Scientist: How does a binder grip a surface that mixes acidic and basic side chains with an exposed aromatic ring and a proline-containing loop? That is the problem posed by this Rap1a/Tai family immunity protein from Massilia.

The target sequence, possibly a single domain, is: MNNLAALVALMLPLLSHAAPVPQLAGDELVLKYFGDPLTREGMPKGRAFVDRETARAYMDGIIDLTEGRSWCDPRNAPTHEIHTDVVHAIATLSAERRKSNAAVLVEQALVVRYPCKITKGNR

The starting design, an 86-residue minibinder, is: GRSAFREIYESLGSDSRDDFLEAASQRLDQFETDFLKAHPGVSREIRRAFRAMMRAVRRAAMELPLDEAAAEGDRLLNAFLAKLNS

Predicted complex (target, then binder):
């Protein structure tokens, strides 16, 4: 019996279940991307820009993972238009829905907006 | 090689860092829009490569001084164009 082997066995399920759920909520993604008009005028320099670029990078990770798998090419839509469409869709959800994990909401918005089952030459 | 990002960034001036970054972000969005308009039939693989390049360009703009960010952006663009033509 080896205490090290027992510790490794206990850690394997934790690694598969314990990856922290990213704690960015949908409404936080919306706030980062669009900003809060009421607080923007007092915001430290560069913060609004950094927040927006953080939101864009967050969505780009999900876009790269899921394009062609759960949703399909947006017919040459520029990336910033895809970002705006996704964040706008999330912003129109109920307050309860917007508290969900933003990565899940981003993919759900992409699936609705850019479905793969287009009948014209899917490949 | 191409010097598109040097030209973009020099045209924006050198007000505050925040003003520069905001203007650059808008011009980088326009650069993508113009690329896609000029290349309406690009494959998904090419569009993914273009997006990856633009993420690196944006990261360089946030992290590097203007001259270095421009040089890095133009290097990335030239590498992308070389791949596009291969």
């Amino acid at each position: 019996m080896n205490n090290l082997a027992a510790l490794v066995a206990l850690m394997l399920p934790l690694l598969s279940h314990a990856a922290p759920v990213p704690q960015l909520a949908g409404d936080e993604l919306v706030l980062k991307y669009f900003g809060d008009p009421l607080t923007r005028e007092g915001m430290p320099k560069g913060r609004a820009f950094v927040d927006r670029e953080t939101a864009r990078a967050y969505m780009d990770g999900i876009i790269d993972l899921t394009e062609g798998r759960s949703w399909c090419d947006p017919r040459n839509a520029p990336t910033h238009e895809i970002h705006t469409d996704v964040v706008h869709a999330i912003a129109t959800l109920s307050a309860e829905r917007r508290k969900s994990n933003a990565a899940v909401l981003v993919e759900q918005a992409l699936v609705v907006r850019y479905p793969c089952k287009i009948t014209k030459g899917n490949r | 090689g191409r010097s598109a990002f040097r030209e973009i960034y020099e045209s924006l001036g050198s007000d505050s860092r925040d003003d520069f970054l905001e203007a650059a972000s808008q011009r980088l969005d326009q650069f993508e829009t113009d690329f896609l308009k000029a290349h309406p039939g690009v494959s998904r693989e090419i569009r993914r490569a273009f997006r990856a390049m633009m993420r690196a360009v944006r990261r360089a703009a946030m992290e590097l001084p203007l001259d270095e960010a421009a040089a890095e952006g133009d290097r990335l663009l030239n590498a992308f164009l070389a791949k596009l033509n291969s």

Colleague: The binder's second helix runs past target F49, R56 and P78 to H80, while its third faces target E53, D60, D64 and E67. All structures and binding changes here are computed predictions, not laboratory measurements.

Scientist: The first candidate changes the binder from E to K at position 32 and R to K at position 51. Does it gain affinity?

Colleague: No, predicted affinity falls sharply, and no reliable pose emerges. Binder E32 hydrogen-bonds to target T79, including its backbone, and binder R51 forms salt bridges with target D64 and E67. Lysine cannot accept hydrogen bonds as glutamate does, and it lacks arginine's broad charged head, so either substitution could be responsible.

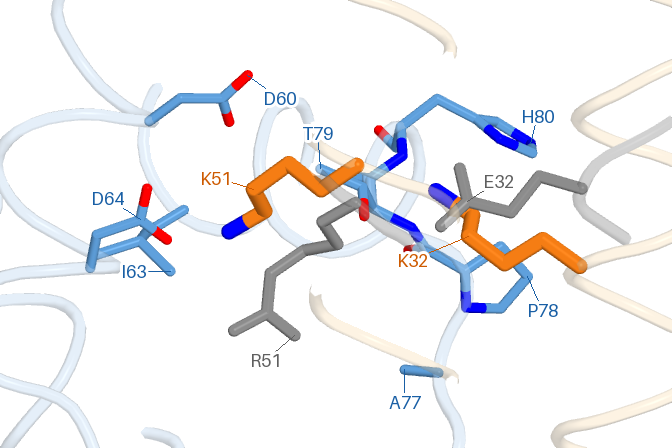
R to K at 51 and E to K at 32, overlaid on the earlier pose near D64 and T79, with old side chains gray, new ones orange and target residues blue. Each close-up shows one of several predicted models, with close polar atoms joined by dashes; the text follows the consensus of the predictions, so the two can differ.

Scientist: What do E to A at position 32 and R to M at position 47 do to binding?

Colleague: They greatly impair it in the model, leaving no dependable pose. Neither new side chain can replace the hydrogen bonds from binder E32 to target T79 and binder R47 to target N76, which may leave that target segment unanchored.

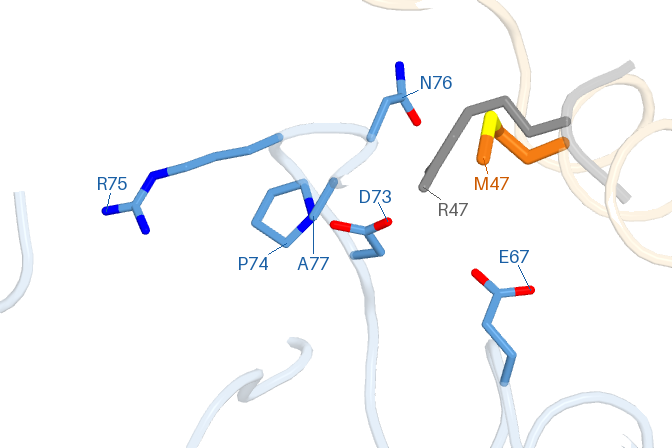
R to M at 47, near target D73 and N76.

Scientist: How would you categorise E to Q at position 22 with S to Y at position 25?

Colleague: Affinity-enhancing, by prediction, so this becomes the working design. Binder position 22 gives up its salt bridge with target R52 and only grazes K45 and F49. The serine lay against target F49, whereas the tyrosine reaches both F49 and E53. A ring plausibly covers that aromatic patch better, though two residues change and the pose shifts.

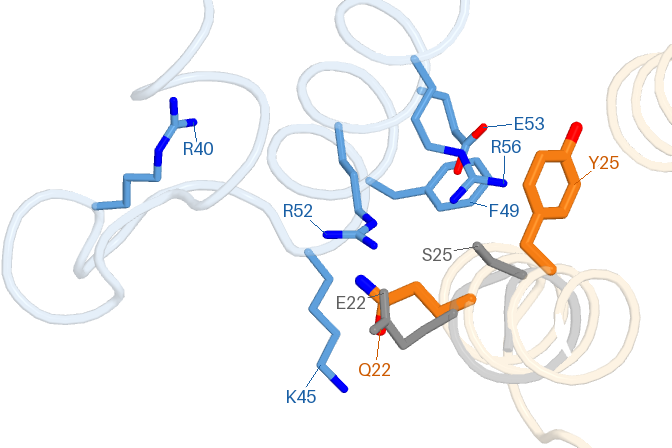
S to Y at 25 and E to Q at 22, around target F49, R52 and E53.

Scientist: With E to Y at position 32 and T to I at position 33, does the binder hold more tightly than the working design?

Colleague: No, modelled binding is far weaker, with no trustworthy pose. Binder E32 hydrogen-bonds to target T79, and binder T33 rests on P78. Isoleucine seems reasonable beside proline, but a bulky tyrosine may not fit where glutamate meets the backbone.

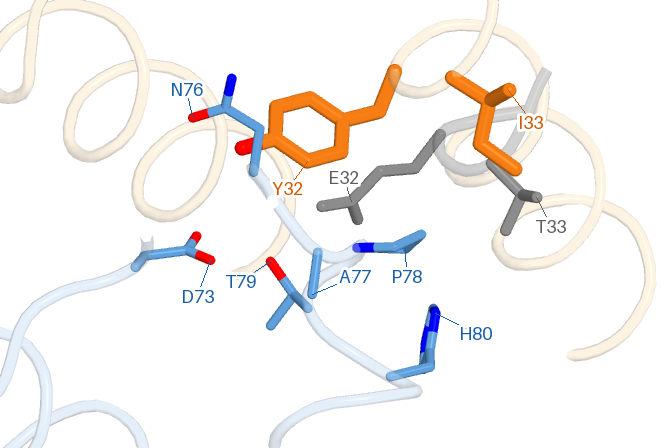
E to Y at 32 and T to I at 33, beside target P78, T79 and H80.

Scientist: Are M to R at position 54 and M to L at position 62 likely to hurt the interaction?

Colleague: No, they are expected to help, and both join the working design. Binder M54 has no lasting target contact, but arginine there forms a salt bridge with target E53, despite the like charge of target R56 nearby. Binder position 62 loses its contact with target F49. The new charge pair is the likelier source of the gain.

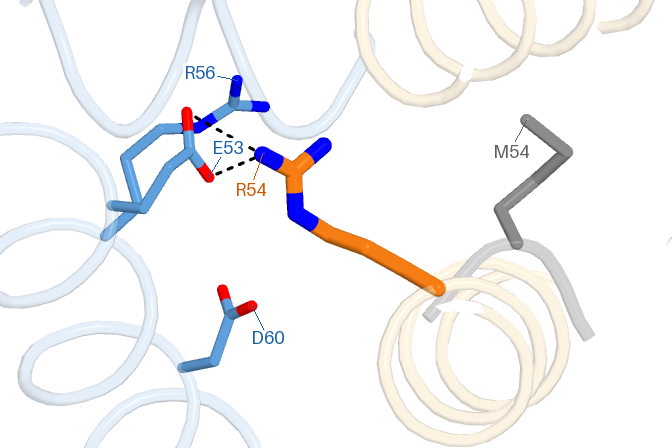
M to R at 54, near target E53, R56 and D60.

Scientist: Take D to N at position 29 and R to M at position 54. Does binding drop?

Colleague: Yes, it is predicted to drop steeply. Asparagine at binder position 29 still touches target H80 but loses the salt bridge to R56, and restoring methionine removes the bridge to target E53. The double loss suggests that charge pairing matters here, without showing which pair matters more.

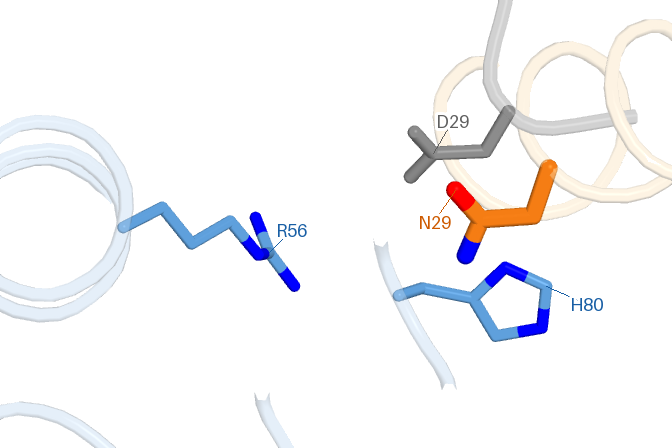
D to N at 29, near target R56 and H80.

Scientist: Do D to E at position 29, R to H at position 48 and R to L at position 51 raise affinity?

Colleague: No, computed affinity is much lower, and the pose moves. Binder E29 keeps the bridge to target R56 and adds one to R52. However, H48 loses arginine's hydrogen bond to the target D64 backbone, and L51 merely touches target T79, without the bridges to D64 and E67. Leaving those acids without these partners probably outweighs the added bridge.

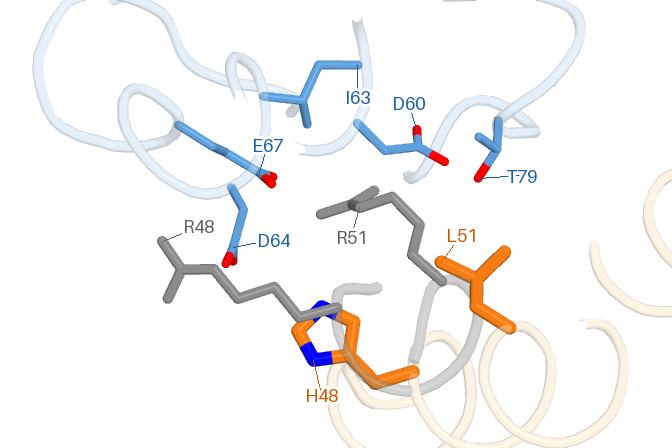
R to L at 51 and R to H at 48, facing target D64, E67 and T79.

Scientist: Explain the effect of D to S at position 18, E to S at position 32 and R to P at position 47.

Colleague: Together they badly impair predicted binding and shift the pose. Binder position 18 goes from brushing target G46 and F49 to resting on F49. S32, perhaps too short, loses hold of target P78 and T79. P47 gives up arginine's salt bridge with target E67, and proline may also distort the binder's helix.

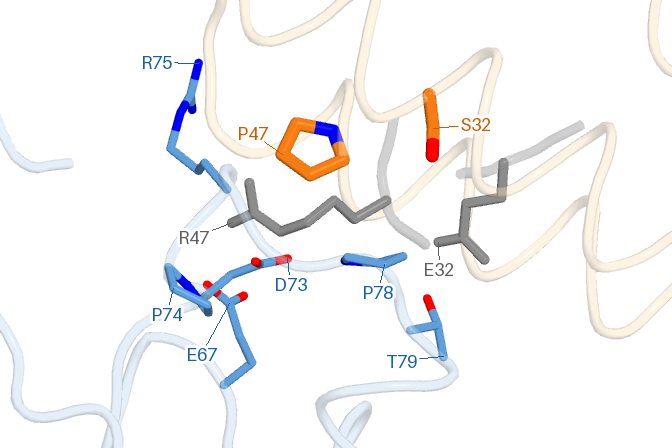
R to P at 47 and E to S at 32, near target E67, P78 and T79.

Scientist: Where do you place F to L at position 20 with T to K at position 33?

Colleague: Strongly affinity-reducing, according to the model. Neither residue at binder position 20 steadily touches the target, and K33 rests on target P78 as threonine does. Binder R51 loses a hydrogen bond to target T79, but the contacts hardly explain so large a fall.

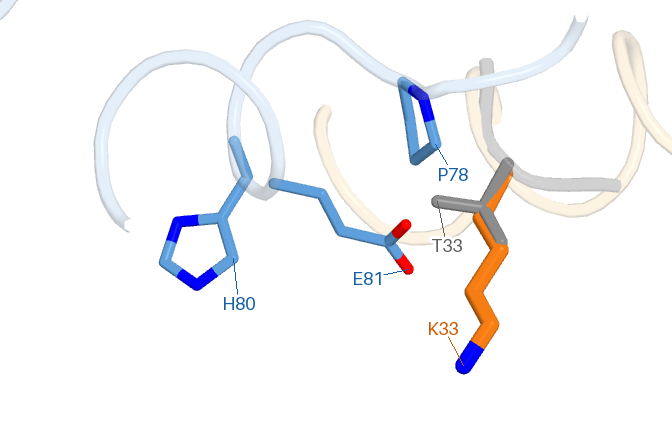
T to K at 33, near target P78 and H80.

Scientist: Is binding tighter with E to A at position 10, I to M at position 46 and R to M at position 58?

Colleague: Yes, it is predicted to be tighter, and all three enter the working design. Binder positions 10 and 46 make no steady target contact before or after. R58 makes none either, but M58 lies against target E53, and binder Y25 gains a hydrogen bond to target R56. Removing a positive charge near R56 may help, although no substitution is tested alone.

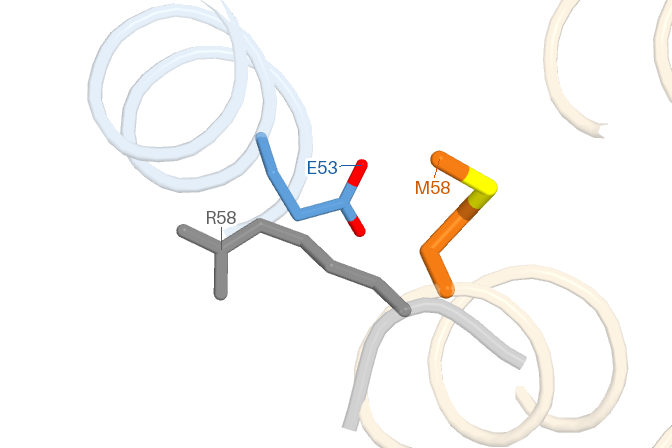
R to M at 58 beside target E53, with the old binder overlaid on the new pose.

Scientist: Would D to P at position 18 and L to I at position 62 harm the interaction?

Colleague: No, the predicted interaction stays about the same, so the working design stands. Proline loses the aspartate's hydrogen bond to the target G46 backbone but sits against K45 and G46. Isoleucine touches target V50 just as leucine does. New salt bridges, from binder D19 to target K45 and binder R54 to target D60, may compensate.

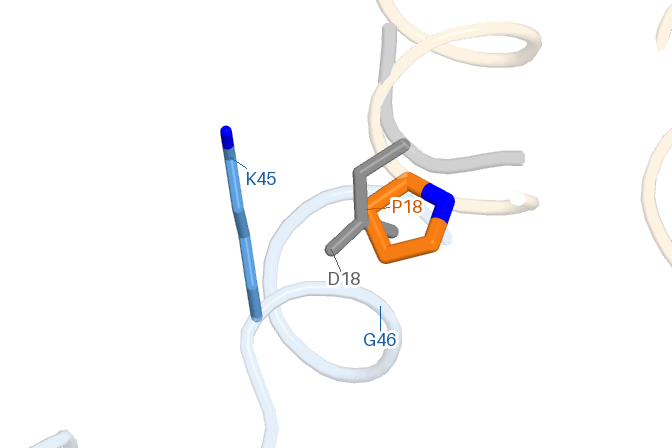
D to P at 18, next to target K45 and G46.

Scientist: Does binding fall with R to E at position 44 and R to E at position 54?

Colleague: Yes, it falls heavily in the prediction, and no credible pose remains. Binder R44 lies against target E67, and binder R54 pairs with target E53. Both reversals would put acid against acid, so repulsion is a reasonable inference.

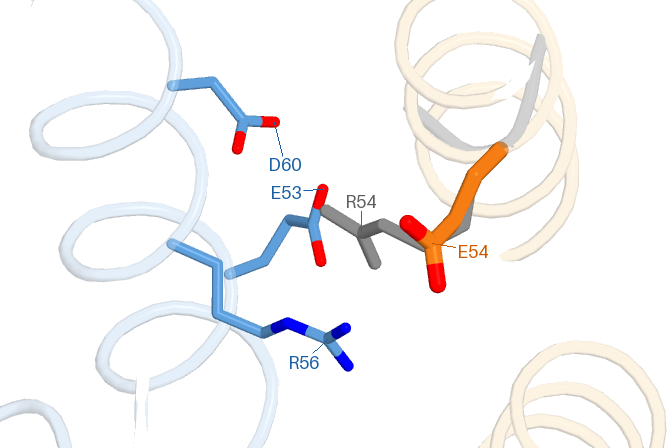
R to E at 54, overlaid on the earlier pose near target E53, R56 and D60.

Scientist: Do D to S at position 18 and E to R at position 32 improve affinity?

Colleague: No, expected affinity is far lower, and the pose is uncertain. Binder D18 hydrogen-bonds to the backbone of target G46, and E32 to that of T79 and H80. Since a candidate with proline at 18 holds up, suspicion falls on arginine, which cannot accept bonds from backbone amides.

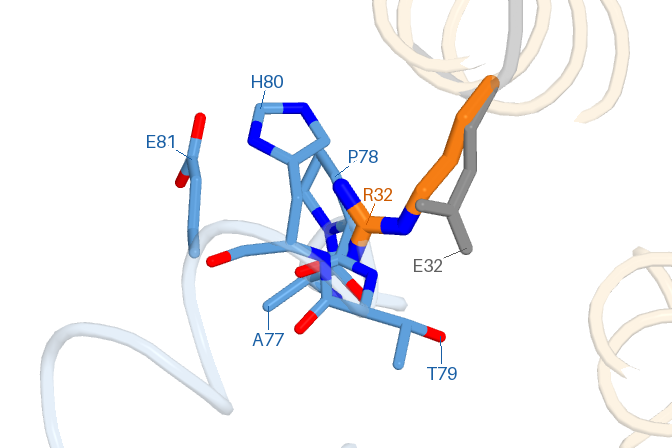
E to R at 32, overlaid on the earlier pose near target P78, T79 and H80.

Scientist: What happens with L to F at position 36 and R to K at position 44?

Colleague: Modelled binding is severely impaired. Binder L36 nestles against target N76 and P78, whereas phenylalanine only skims N76. K44 keeps the contact with target E67, but binder R51 loses its links to E67 and T79 while gaining a bridge to D60. The rigid ring may fit this loop poorly.

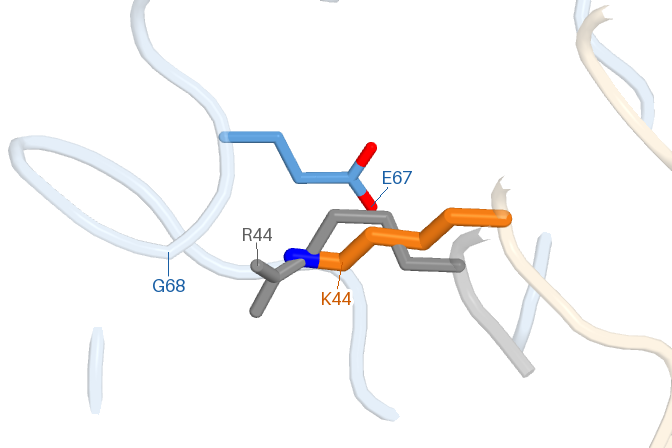
R to K at 44, beside target E67 and G68.

Scientist: How do you class Y to N at position 25, E to N at position 32 and R to V at position 44?

Colleague: Roughly affinity-neutral in the prediction, so they are not carried forward. Binder N25 keeps tyrosine's contact with target F49 and its hydrogen bond to R56. N32 retains the hydrogen bonds to target T79, though not to H80, and V44 still touches target E67. Position 32 apparently needs a well-placed acceptor more than a charge.

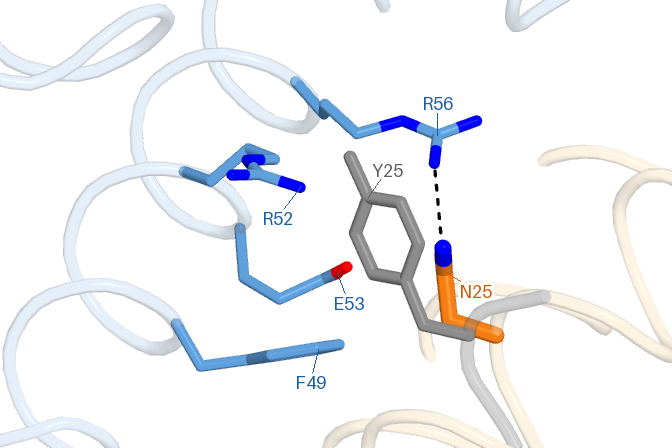
Y to N at 25, near target F49, R52 and R56.

Scientist: Do E to D at position 32 and R to Q at position 44 tighten binding?

Colleague: No, computed binding is essentially unchanged, and so is the working design. Binder D32 loses the bond to the target T79 side chain but still hydrogen-bonds to the T79 and H80 backbone, which probably preserves the anchor. Q44 keeps the contact with target E67 and adds a hydrogen bond to D73.

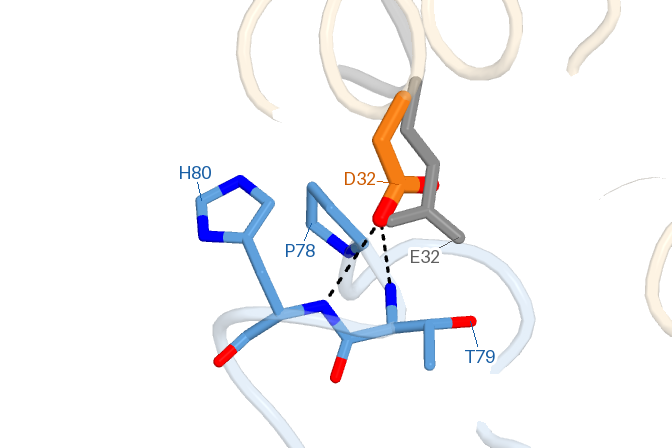
E to D at 32, against target P78, T79 and H80.

Scientist: Are D to T at position 29, T to L at position 33 and R to N at position 51 likely to hurt?

Colleague: Yes, the model expects them to hurt badly and finds no convincing pose. They remove binder D29's salt bridge to target R56, T33's hydrogen bond to target H80, and R51's bridges to target D64 and E67. With so much lost together, no single substitution can take the blame.

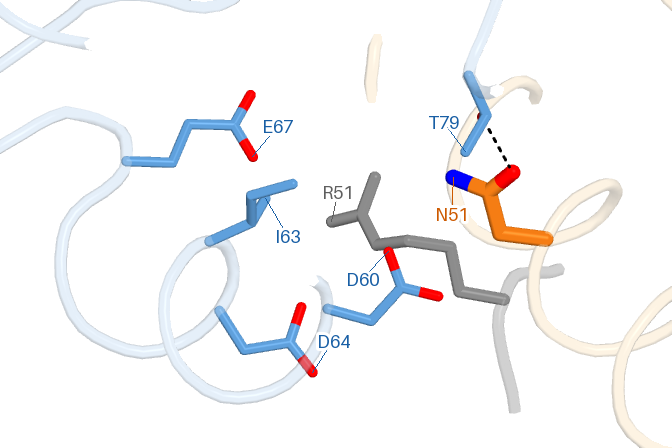
R to N at 51, facing target D64, E67 and T79.

Scientist: Which design comes out best overall?

Colleague: The working design carrying A10, Q22, Y25, M46, R54, M58 and L62. It is predicted to bind far better than the start, with a confidently modelled interface.

Its sequence is: GRSAFREIYASLGSDSRDDFLQAAYQRLDQFETDFLKAHPGVSREMRRAFRAMRRAVMRAALELPLDEAAAEGDRLLNAFLAKLNS

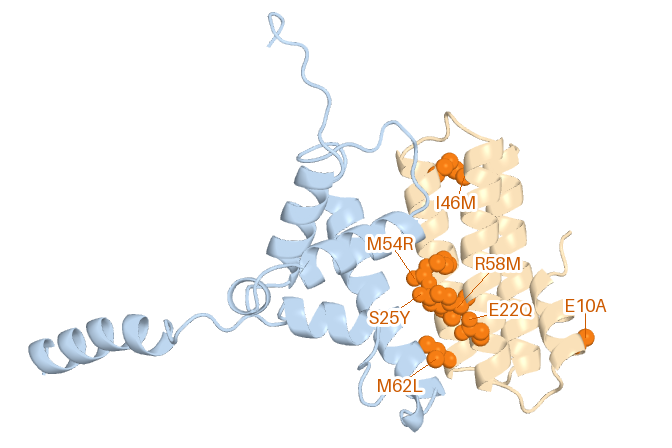
The final complex, with the target pale blue, the binder pale orange and side chains that differ from the start as orange spheres.

Scientist: What does this target want from a binder?

Colleague: The predictions favor a hydrogen-bond acceptor at binder position 32 that reaches the target backbone around T79, with glutamate, aspartate and asparagine all serving. They favor an acid at 29 for target R56, arginine at 51 for D64 and E67, and arginines at 47 and 54 for E67 and E53. Leucine at 36 suits target N76 and P78, methionine at 58 lies against E53, and tyrosine or asparagine at 25 can span F49 and R56. Positions 18, 44 and 62 tolerate some variation.

Because the substitutions come in groups, each preference is an inference. The predictions argue against basic, aromatic or very small side chains at 32, lysine at 33, phenylalanine at 36, replacing R51, and turning acids toward the target's acidic stretch.